Mutations in a minibinder designed against a putative ribosomal-protein-alanine acetyltransferase

A lone tyrosine lies among the phenylalanines, leucines and charged residues of a largely helical site on the target, a putative ribosomal-protein-alanine acetyltransferase from Hyphomicrobiales. The starting design is a 66-residue minibinder that meets this site with its first and third helices and both terminal loops. All structures and binding effects described here are computed, and none is measured.

Target sequence: MTDAVTIREANAADKAFLFGLAPRLYSVPRPSWHTLDAMREFQARFLTSTLEETAPGSLTLIAATPDDRALGYVHLQPSRDGVTDEACGHVAIIGVVEEAEGTGTARRLINEAQEWARRQGYRLLSLDVFADNKRAINFYVREGFVAESMRMVKPL

Starting design: KLFAMDPKSPEFLEHYSQMKQFVKAKLAGEDVSEYLRFYAERGYTEEEVRESGEFLYEILKGFGLV

Here is the predicted structure of the unmutated complex.
Amino acid sequence: MTDAVTIREANAADKAFLFGLAPRLYSVPRPSWHTLDAMREFQARFLTSTLEETAPGSLTLIAATPDDRALGYVHLQPSRDGVTDEACGHVAIIGVVEEAEGTGTARRLINEAQEWARRQGYRLLSLDVFADNKRAINFYVREGFVAESMRMVKPL
Amino acid sequence: KLFAMDPKSPEFLEHYSQMKQFVKAKLAGEDVSEYLRFYAERGYTEEEVRESGEFLYEILKGFGLV
């Protein structure tokens, strides 16, 4: 059992990995009022806006084995808090390969996101998650995230 | 660049929609001149458009949309 997961900044050679993880991004539970195609389109638009020419201050970190085989990534962006309008950190994307589930890899990526946010002077690190994605929510709660608000939808 | 803006903005949605059509037309071997003109009018070179198209193609393929 190797415990040697390293965290490094992404480079141009990582593009295939970042895009190849896309099927896992849309394998999560979706709201029942959205079709699979609508979710795929949303995720494609989101990935497009996020990864083409990242905004100043953004950071993509790769979790890899010692021989540099990519296991997962996190994409971090500066953001603004909705209440105070203060600068804060935002986890725009996080994903790991199937073999890295349950290995602590996602926790390592979140810990690095937290350290990045501290280095920027942010007092908050935020993310968005669909309400039915209970596995992700449970993980974020264990990592110290607290739900602040909810977007409620009434299907008509 | 072409997508470096608020993803909810009208400009992003317009650029995204046009680039999807560019990618689809290119895959079908159809004339892409109208898409190149659309972006040229907005200050983007043909090379910039083709690079963004390759980028978007890979994303769309990964999600099974093309």

Each mutant is made from the best design so far, initially the starting design, and compared with it. Mutations always refer to the binder.

The mutant Phe3Lys + Tyr16Phe + Phe63Tyr ranks worse, and the model cannot place it reliably. Before mutation, Phe3 in the N-terminal loop rests on target Thr48 and Glu52, and Tyr16 in helix 1 on target Arg45 and Thr48. Phe63 in helix 3 nestles among target Ala22, Tyr26, Gln43, Ala44 and Leu47. An added hydroxyl may suit that mostly nonpolar pocket poorly, but the three effects cannot be separated.

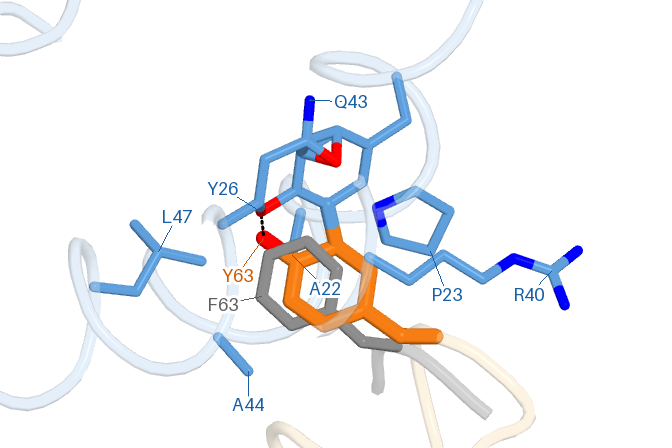
Phe63Tyr near target Ala22, Tyr26, Gln43, Ala44 and Leu47, with the old side chain gray, the new one orange and target residues blue. Dashes in these pictures mark polar contacts in a single prediction; a bond that most other predictions lack is treated as absent in the text.

Leu65Val is a poorer predicted binder, with an uncertain pose. Leu65, in the C-terminal loop, lies against target Arg40 and Glu41. The shorter valine may fail to reach the hydrocarbon portions of those charged side chains.

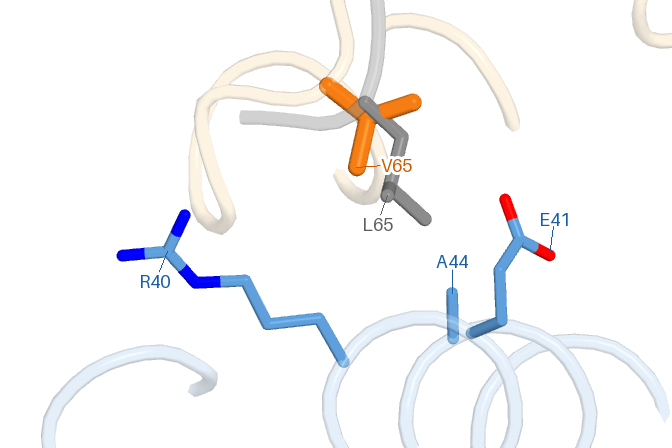
Leu65Val beside target Arg40, Glu41 and Ala44.

Lys20His + Phe63Tyr + Leu65Gln is far less likely to bind, by the model, and has no dependable pose. Lys20 in helix 1 forms a salt bridge with target Glu41, which a shorter, mostly neutral histidine is unlikely to preserve. The other mutations add polarity at two packing positions, so any of the three could contribute.

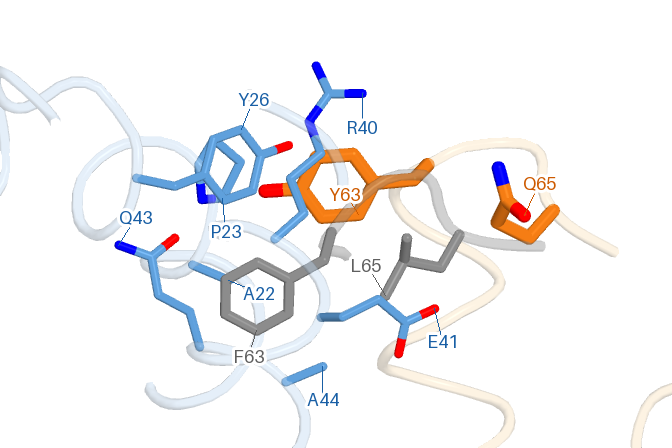
Phe63Tyr and Leu65Gln overlaid on the earlier design's pose, near target Tyr26, Arg40, Glu41 and Ala44.

With Leu65Arg, the modelled interaction gets weaker and the binder's placement becomes unclear. Arginine could in principle pair with target Glu41, but it also brings positive charge toward target Arg40. Leucine's uncharged packing appears to suit this spot better.

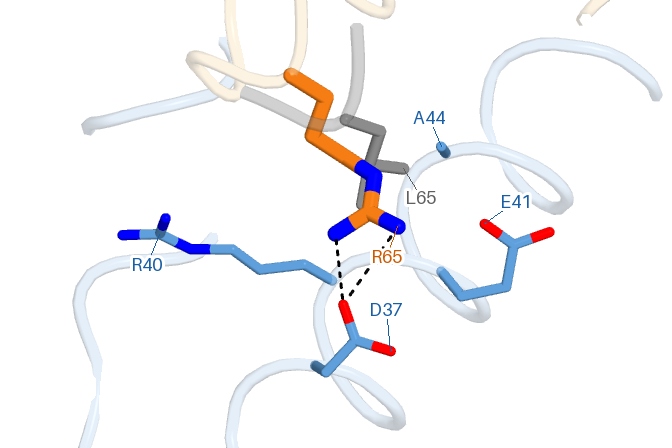
Leu65Arg beside target Asp37, Arg40, Glu41 and Ala44.

Met5Lys is predicted to be tolerated, ranking about the same. Met5 in the N-terminal loop has no consistent target contact, whereas the lysine touches target Ala55, and the backbone of binder Leu2 gains a hydrogen bond to target Glu52. These additions bring no clear benefit, and the mutation is not kept.

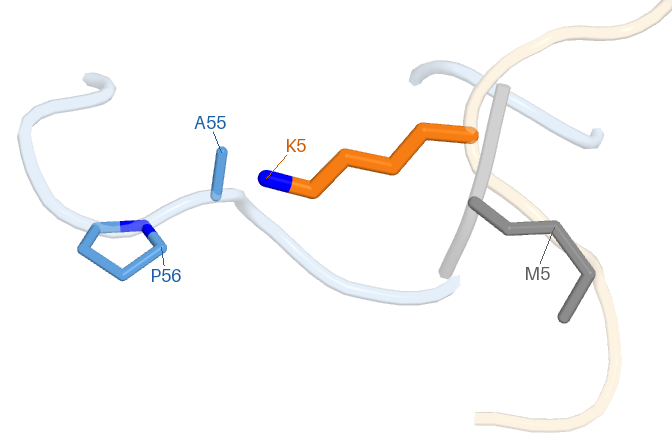
Met5Lys near target Ala55 and Pro56.

Pro7Tyr leaves predicted binding essentially unchanged. Proline, in the same loop, touches only target Ser49, while tyrosine also reaches target Phe42 and Phe46. An aromatic ring is a natural partner for these residues, yet the wider contact alone does not displace the starting design.

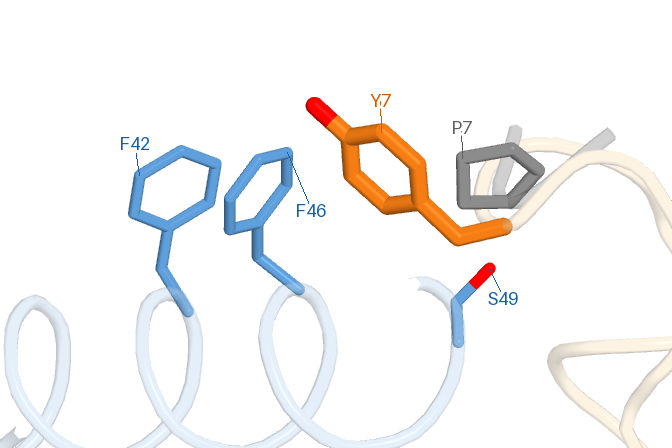
Pro7Tyr with target Phe42, Phe46 and Ser49.

Phe3Lys + Tyr16Ile + Leu65Tyr ranks far worse, and no reliable complex emerges. The mutant loses both aromatic rings that cover target Thr48 and puts a bulkier residue where leucine meets target Arg40 and Glu41. Disrupted packing is a plausible cause, though no one mutation is isolated.

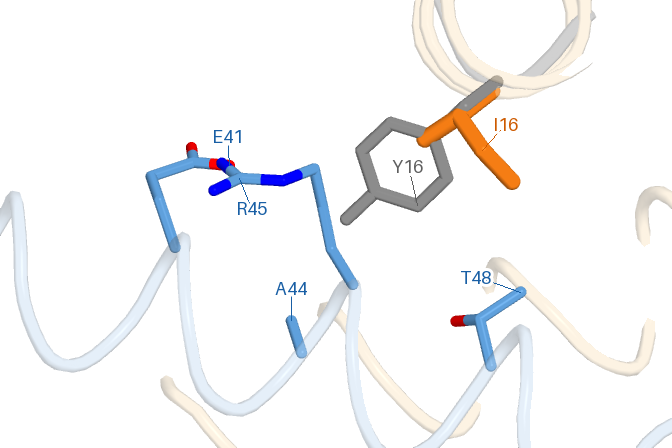
Tyr16Ile overlaid on the earlier design's pose, near target Glu41, Ala44, Arg45 and Thr48.

Tyr16Lys + Leu60Ile + Phe63Met is predicted to be severely damaging, leaving the pose unresolved. Lysine puts a positive charge where tyrosine lay against target Arg45, and methionine removes the ring from the pocket by target Tyr26. Leu60 in helix 3 only grazes target Ala44, so its replacement seems a less likely cause.

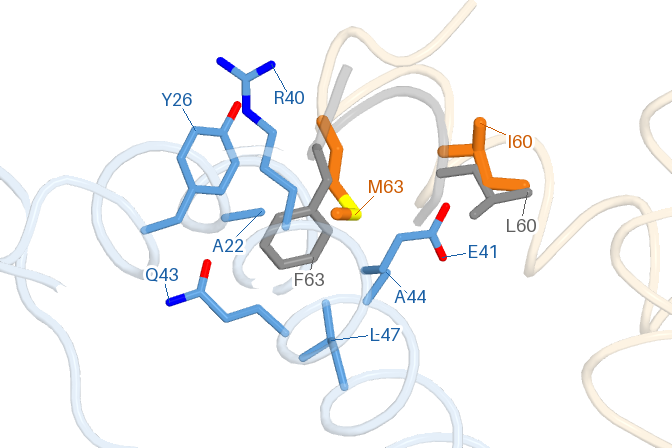
Phe63Met and Leu60Ile overlaid on the earlier design's pose, near target Ala22, Tyr26, Ala44 and Leu47.

For Lys1Arg + Leu60Phe + Gly62Asp, the modelled interaction gets weaker, without a settled pose. Lys1 lies against target Glu53, and arginine retains its charge. Leu60 and Gly62 in helix 3 just brush target Ala44 and Pro23, respectively. Larger side chains there might crowd the interface, but these light contacts do not explain the result.

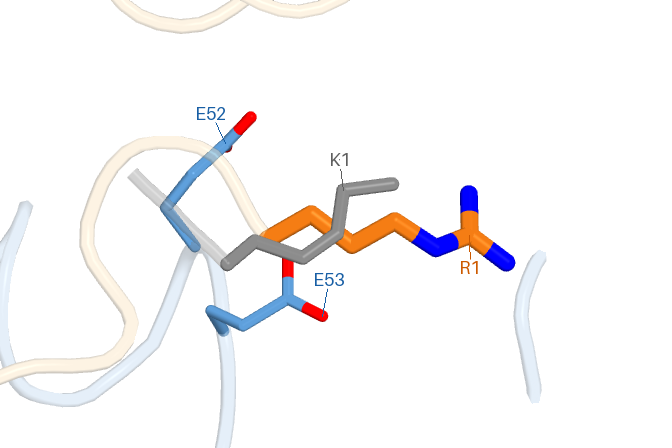
Lys1Arg near target Glu52 and Glu53.

Leu2Ile ranks about the same and is not retained. Both isomers make only marginal contact with target Glu52, which suggests that the branching of this loop side chain matters little.

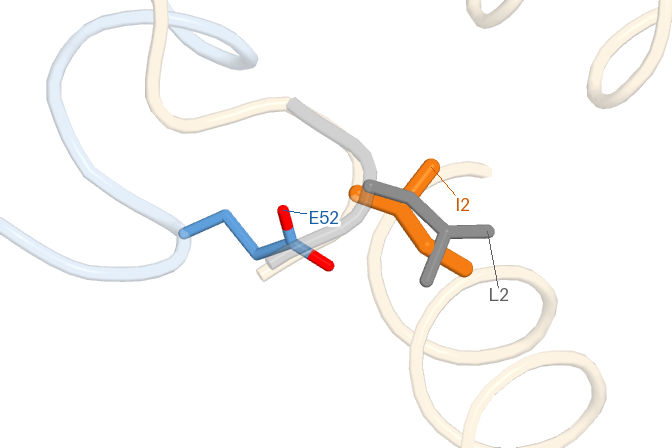
Leu2Ile beside target Glu52.

Phe12Met is predicted to be neutral and is also left behind. At this helix 1 position, methionine preserves phenylalanine's packing on target Arg45 and Ser49 and adds Thr48, which binder Tyr16 stops touching. Binder Pro7 gains contact with target Phe46, and backbone hydrogen bonds form from binder Pro7 to target Arg45 and from binder Leu2 to target Glu52. A flexible nonpolar chain can apparently stand in for the ring.

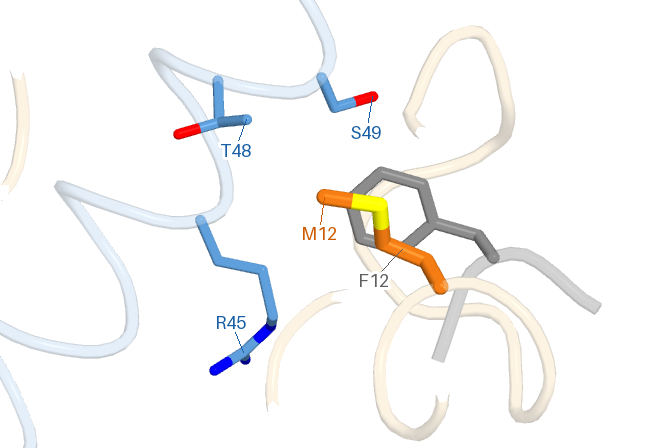
Phe12Met with target Arg45, Thr48 and Ser49.

Pro7Tyr + Tyr16Asp + Gly62Ile is a much poorer predicted binder that the model cannot position with confidence. Since Pro7Tyr is tolerated alone, suspicion falls on the other two. Aspartate might attract target Arg45 but cannot reproduce tyrosine's broad contact with Arg45 and Thr48, while isoleucine adds bulk near target Pro23.

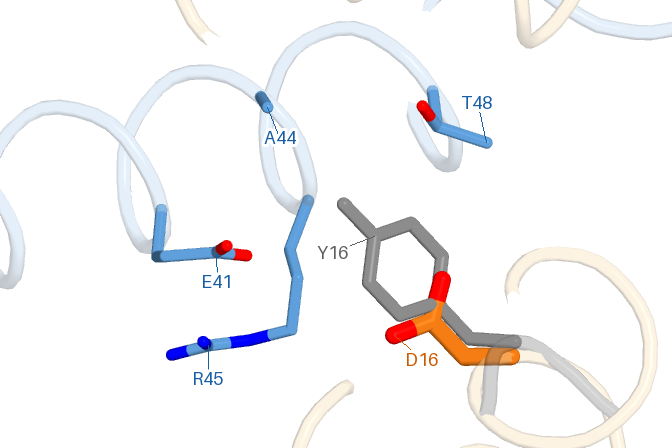
Tyr16Asp overlaid on the earlier design's pose, near target Glu41, Ala44, Arg45 and Thr48.

Leu65Ala is less likely to bind, by the model. Alanine loses leucine's packing on target Arg40 and Glu41 and finds no steady replacement. Elsewhere, binder Tyr16 gains contact with target Glu41, and binder Leu56 loses target Thr48. Together with the valine and arginine mutants, this suggests that position 65 needs both reach and nonpolar character.

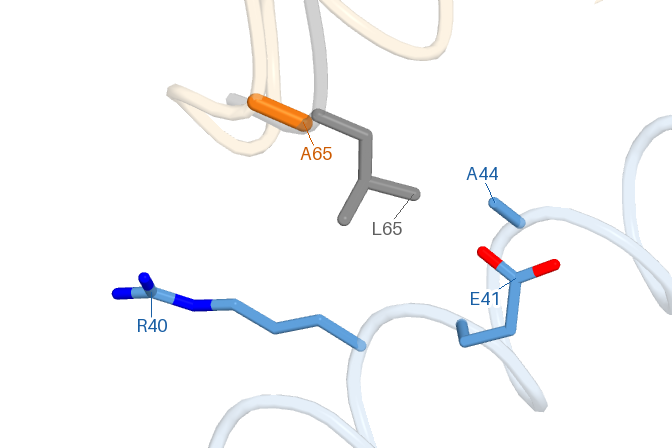
Leu65Ala beside target Arg40, Glu41 and Ala44.

Lys20Glu + Phe55Val + Gly64Ser ranks far worse and yields no trustworthy pose. Glutamate replaces the salt bridge to target Glu41 with a likely repulsion. Valine is probably too small to span target Phe19, Thr48, Leu51 and Glu52 as Phe55 does from helix 3. Gly64, in the C-terminal loop, has no steady target contact, and the individual contributions remain unknown.

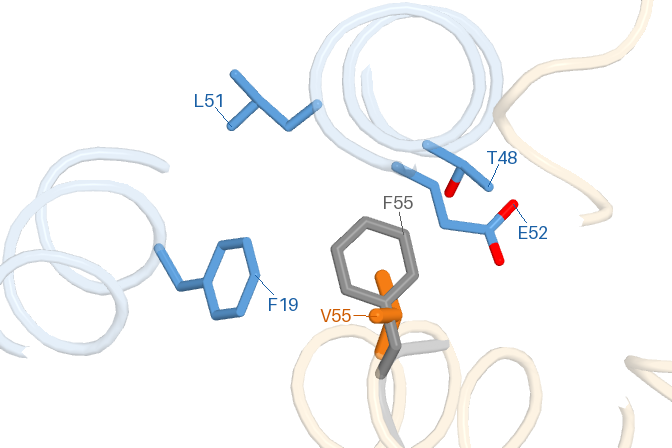
Phe55Val overlaid on the earlier design's pose, near target Phe19, Thr48, Leu51 and Glu52.

Met5Lys + Pro7Tyr + Met19Gly ranks far better and becomes the best design so far. Tyr7 extends beyond proline's contact to target Phe42 and Phe46, and the backbones of Tyr7 and the previously uninvolved position 5 now hydrogen-bond to target Ser49. Binder Ala4 gains a backbone hydrogen bond to target Glu52, binder Phe63 adds contact with target Arg40, and binder Ile59 loses target Thr48. Position 19 in helix 1 has no steady target contact before or after. Because Met5Lys and Pro7Tyr are each neutral alone, the gain may come from their combination, from glycine letting the loop settle differently, or from both. Met19Gly is not tested alone.

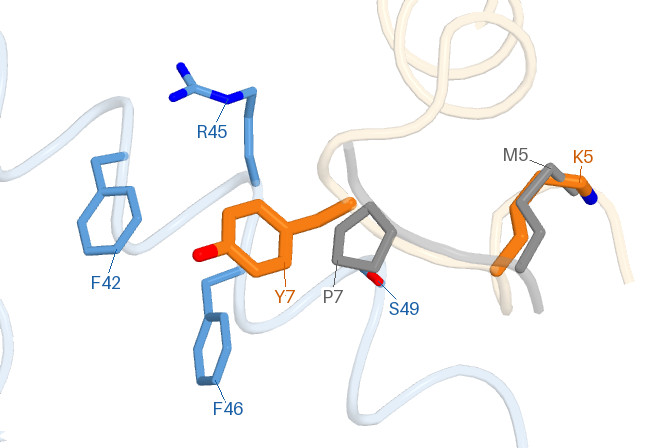
Pro7Tyr and Met5Lys with target Phe42, Arg45, Phe46 and Ser49.

With Lys5Glu + Phe55Lys + Gly62Glu, the modelled interaction gets much weaker than in this new best design, and the pose is uncertain. Lys5 bonds to target Ser49 through its backbone, which glutamate could in principle also do. The other mutations put charges against largely nonpolar surface: position 55 faces target Phe19 and Leu51, and position 62 skims target Phe19, Ala22 and Pro23. Burying those charges may be costly, although neither is isolated.

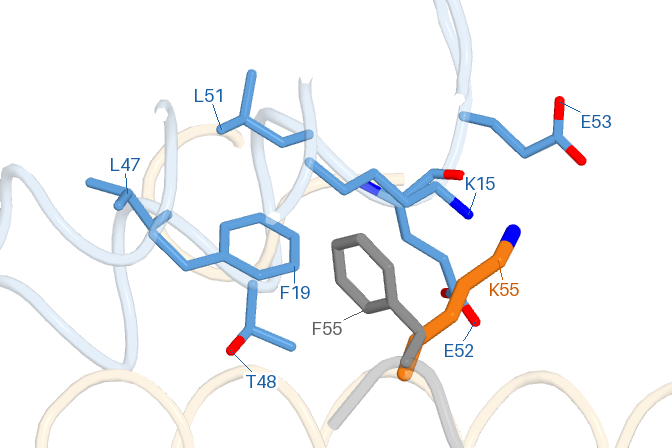
Phe55Lys overlaid on the earlier design's pose, near target Phe19, Leu47, Thr48, Leu51 and Glu52.

Lys20Arg is predicted to be advantageous and is carried forward. Both residues form a salt bridge with target Glu41, so the contacts alone do not explain the gain. Arginine's flat guanidinium group may pair with the carboxylate in a better geometry.

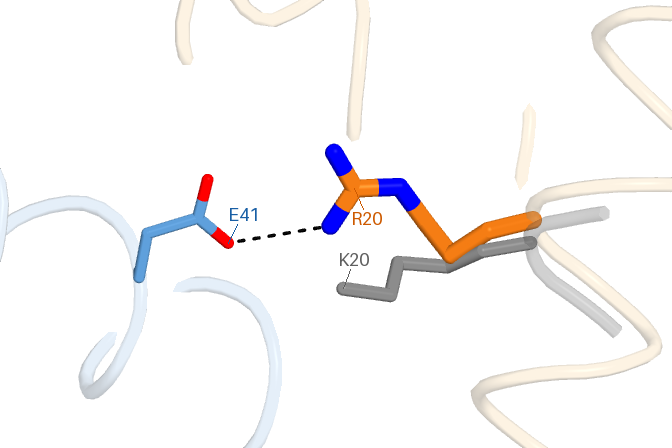
Lys20Arg with target Glu41.

The best design overall carries Met5Lys + Pro7Tyr + Met19Gly + Lys20Arg. It is a far better predicted binder than the starting design, and its interface is modelled with confidence.

Final design: KLFAKDYKSPEFLEHYSQGRQFVKAKLAGEDVSEYLRFYAERGYTEEEVRESGEFLYEILKGFGLV

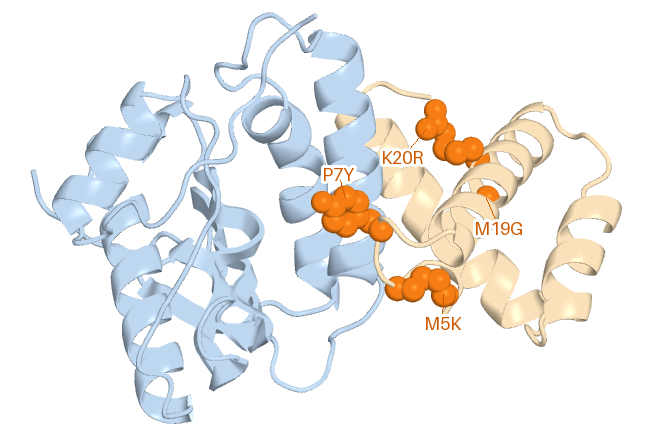
The final complex, with the target pale blue, the binder pale orange and side chains that differ from the start as orange spheres.

The predictions favor a binder that covers the target's helical face with large nonpolar side chains. In the final model, binder Phe55, Ile59 and Phe63 cover the surface formed by target Phe19, Ala22, Tyr26, Ala44, Leu47 and Leu51, while binder Phe3, Phe12 and Tyr16 lie along target Arg45, Thr48, Ser49 and Glu52. Methionine also serves at position 12. The clearest single-mutation evidence supports leucine at 65, against target Arg40 and Glu41, and arginine over lysine at 20, opposite target Glu41. The favored N-terminal loop makes backbone hydrogen bonds to target Ser49, Glu52 and Glu53 and sets Tyr7 against target Phe42 and Phe46, with the gain seen only when Lys5, Tyr7 and Gly19 occur together.

The predictions disfavor shortening Leu65 or making it arginine. They also argue against replacing the aromatic residues at 3, 16, 55 and 63, removing the positive charge at 20, or enlarging Gly62, although those cautions rest on mutants with several mutations at once.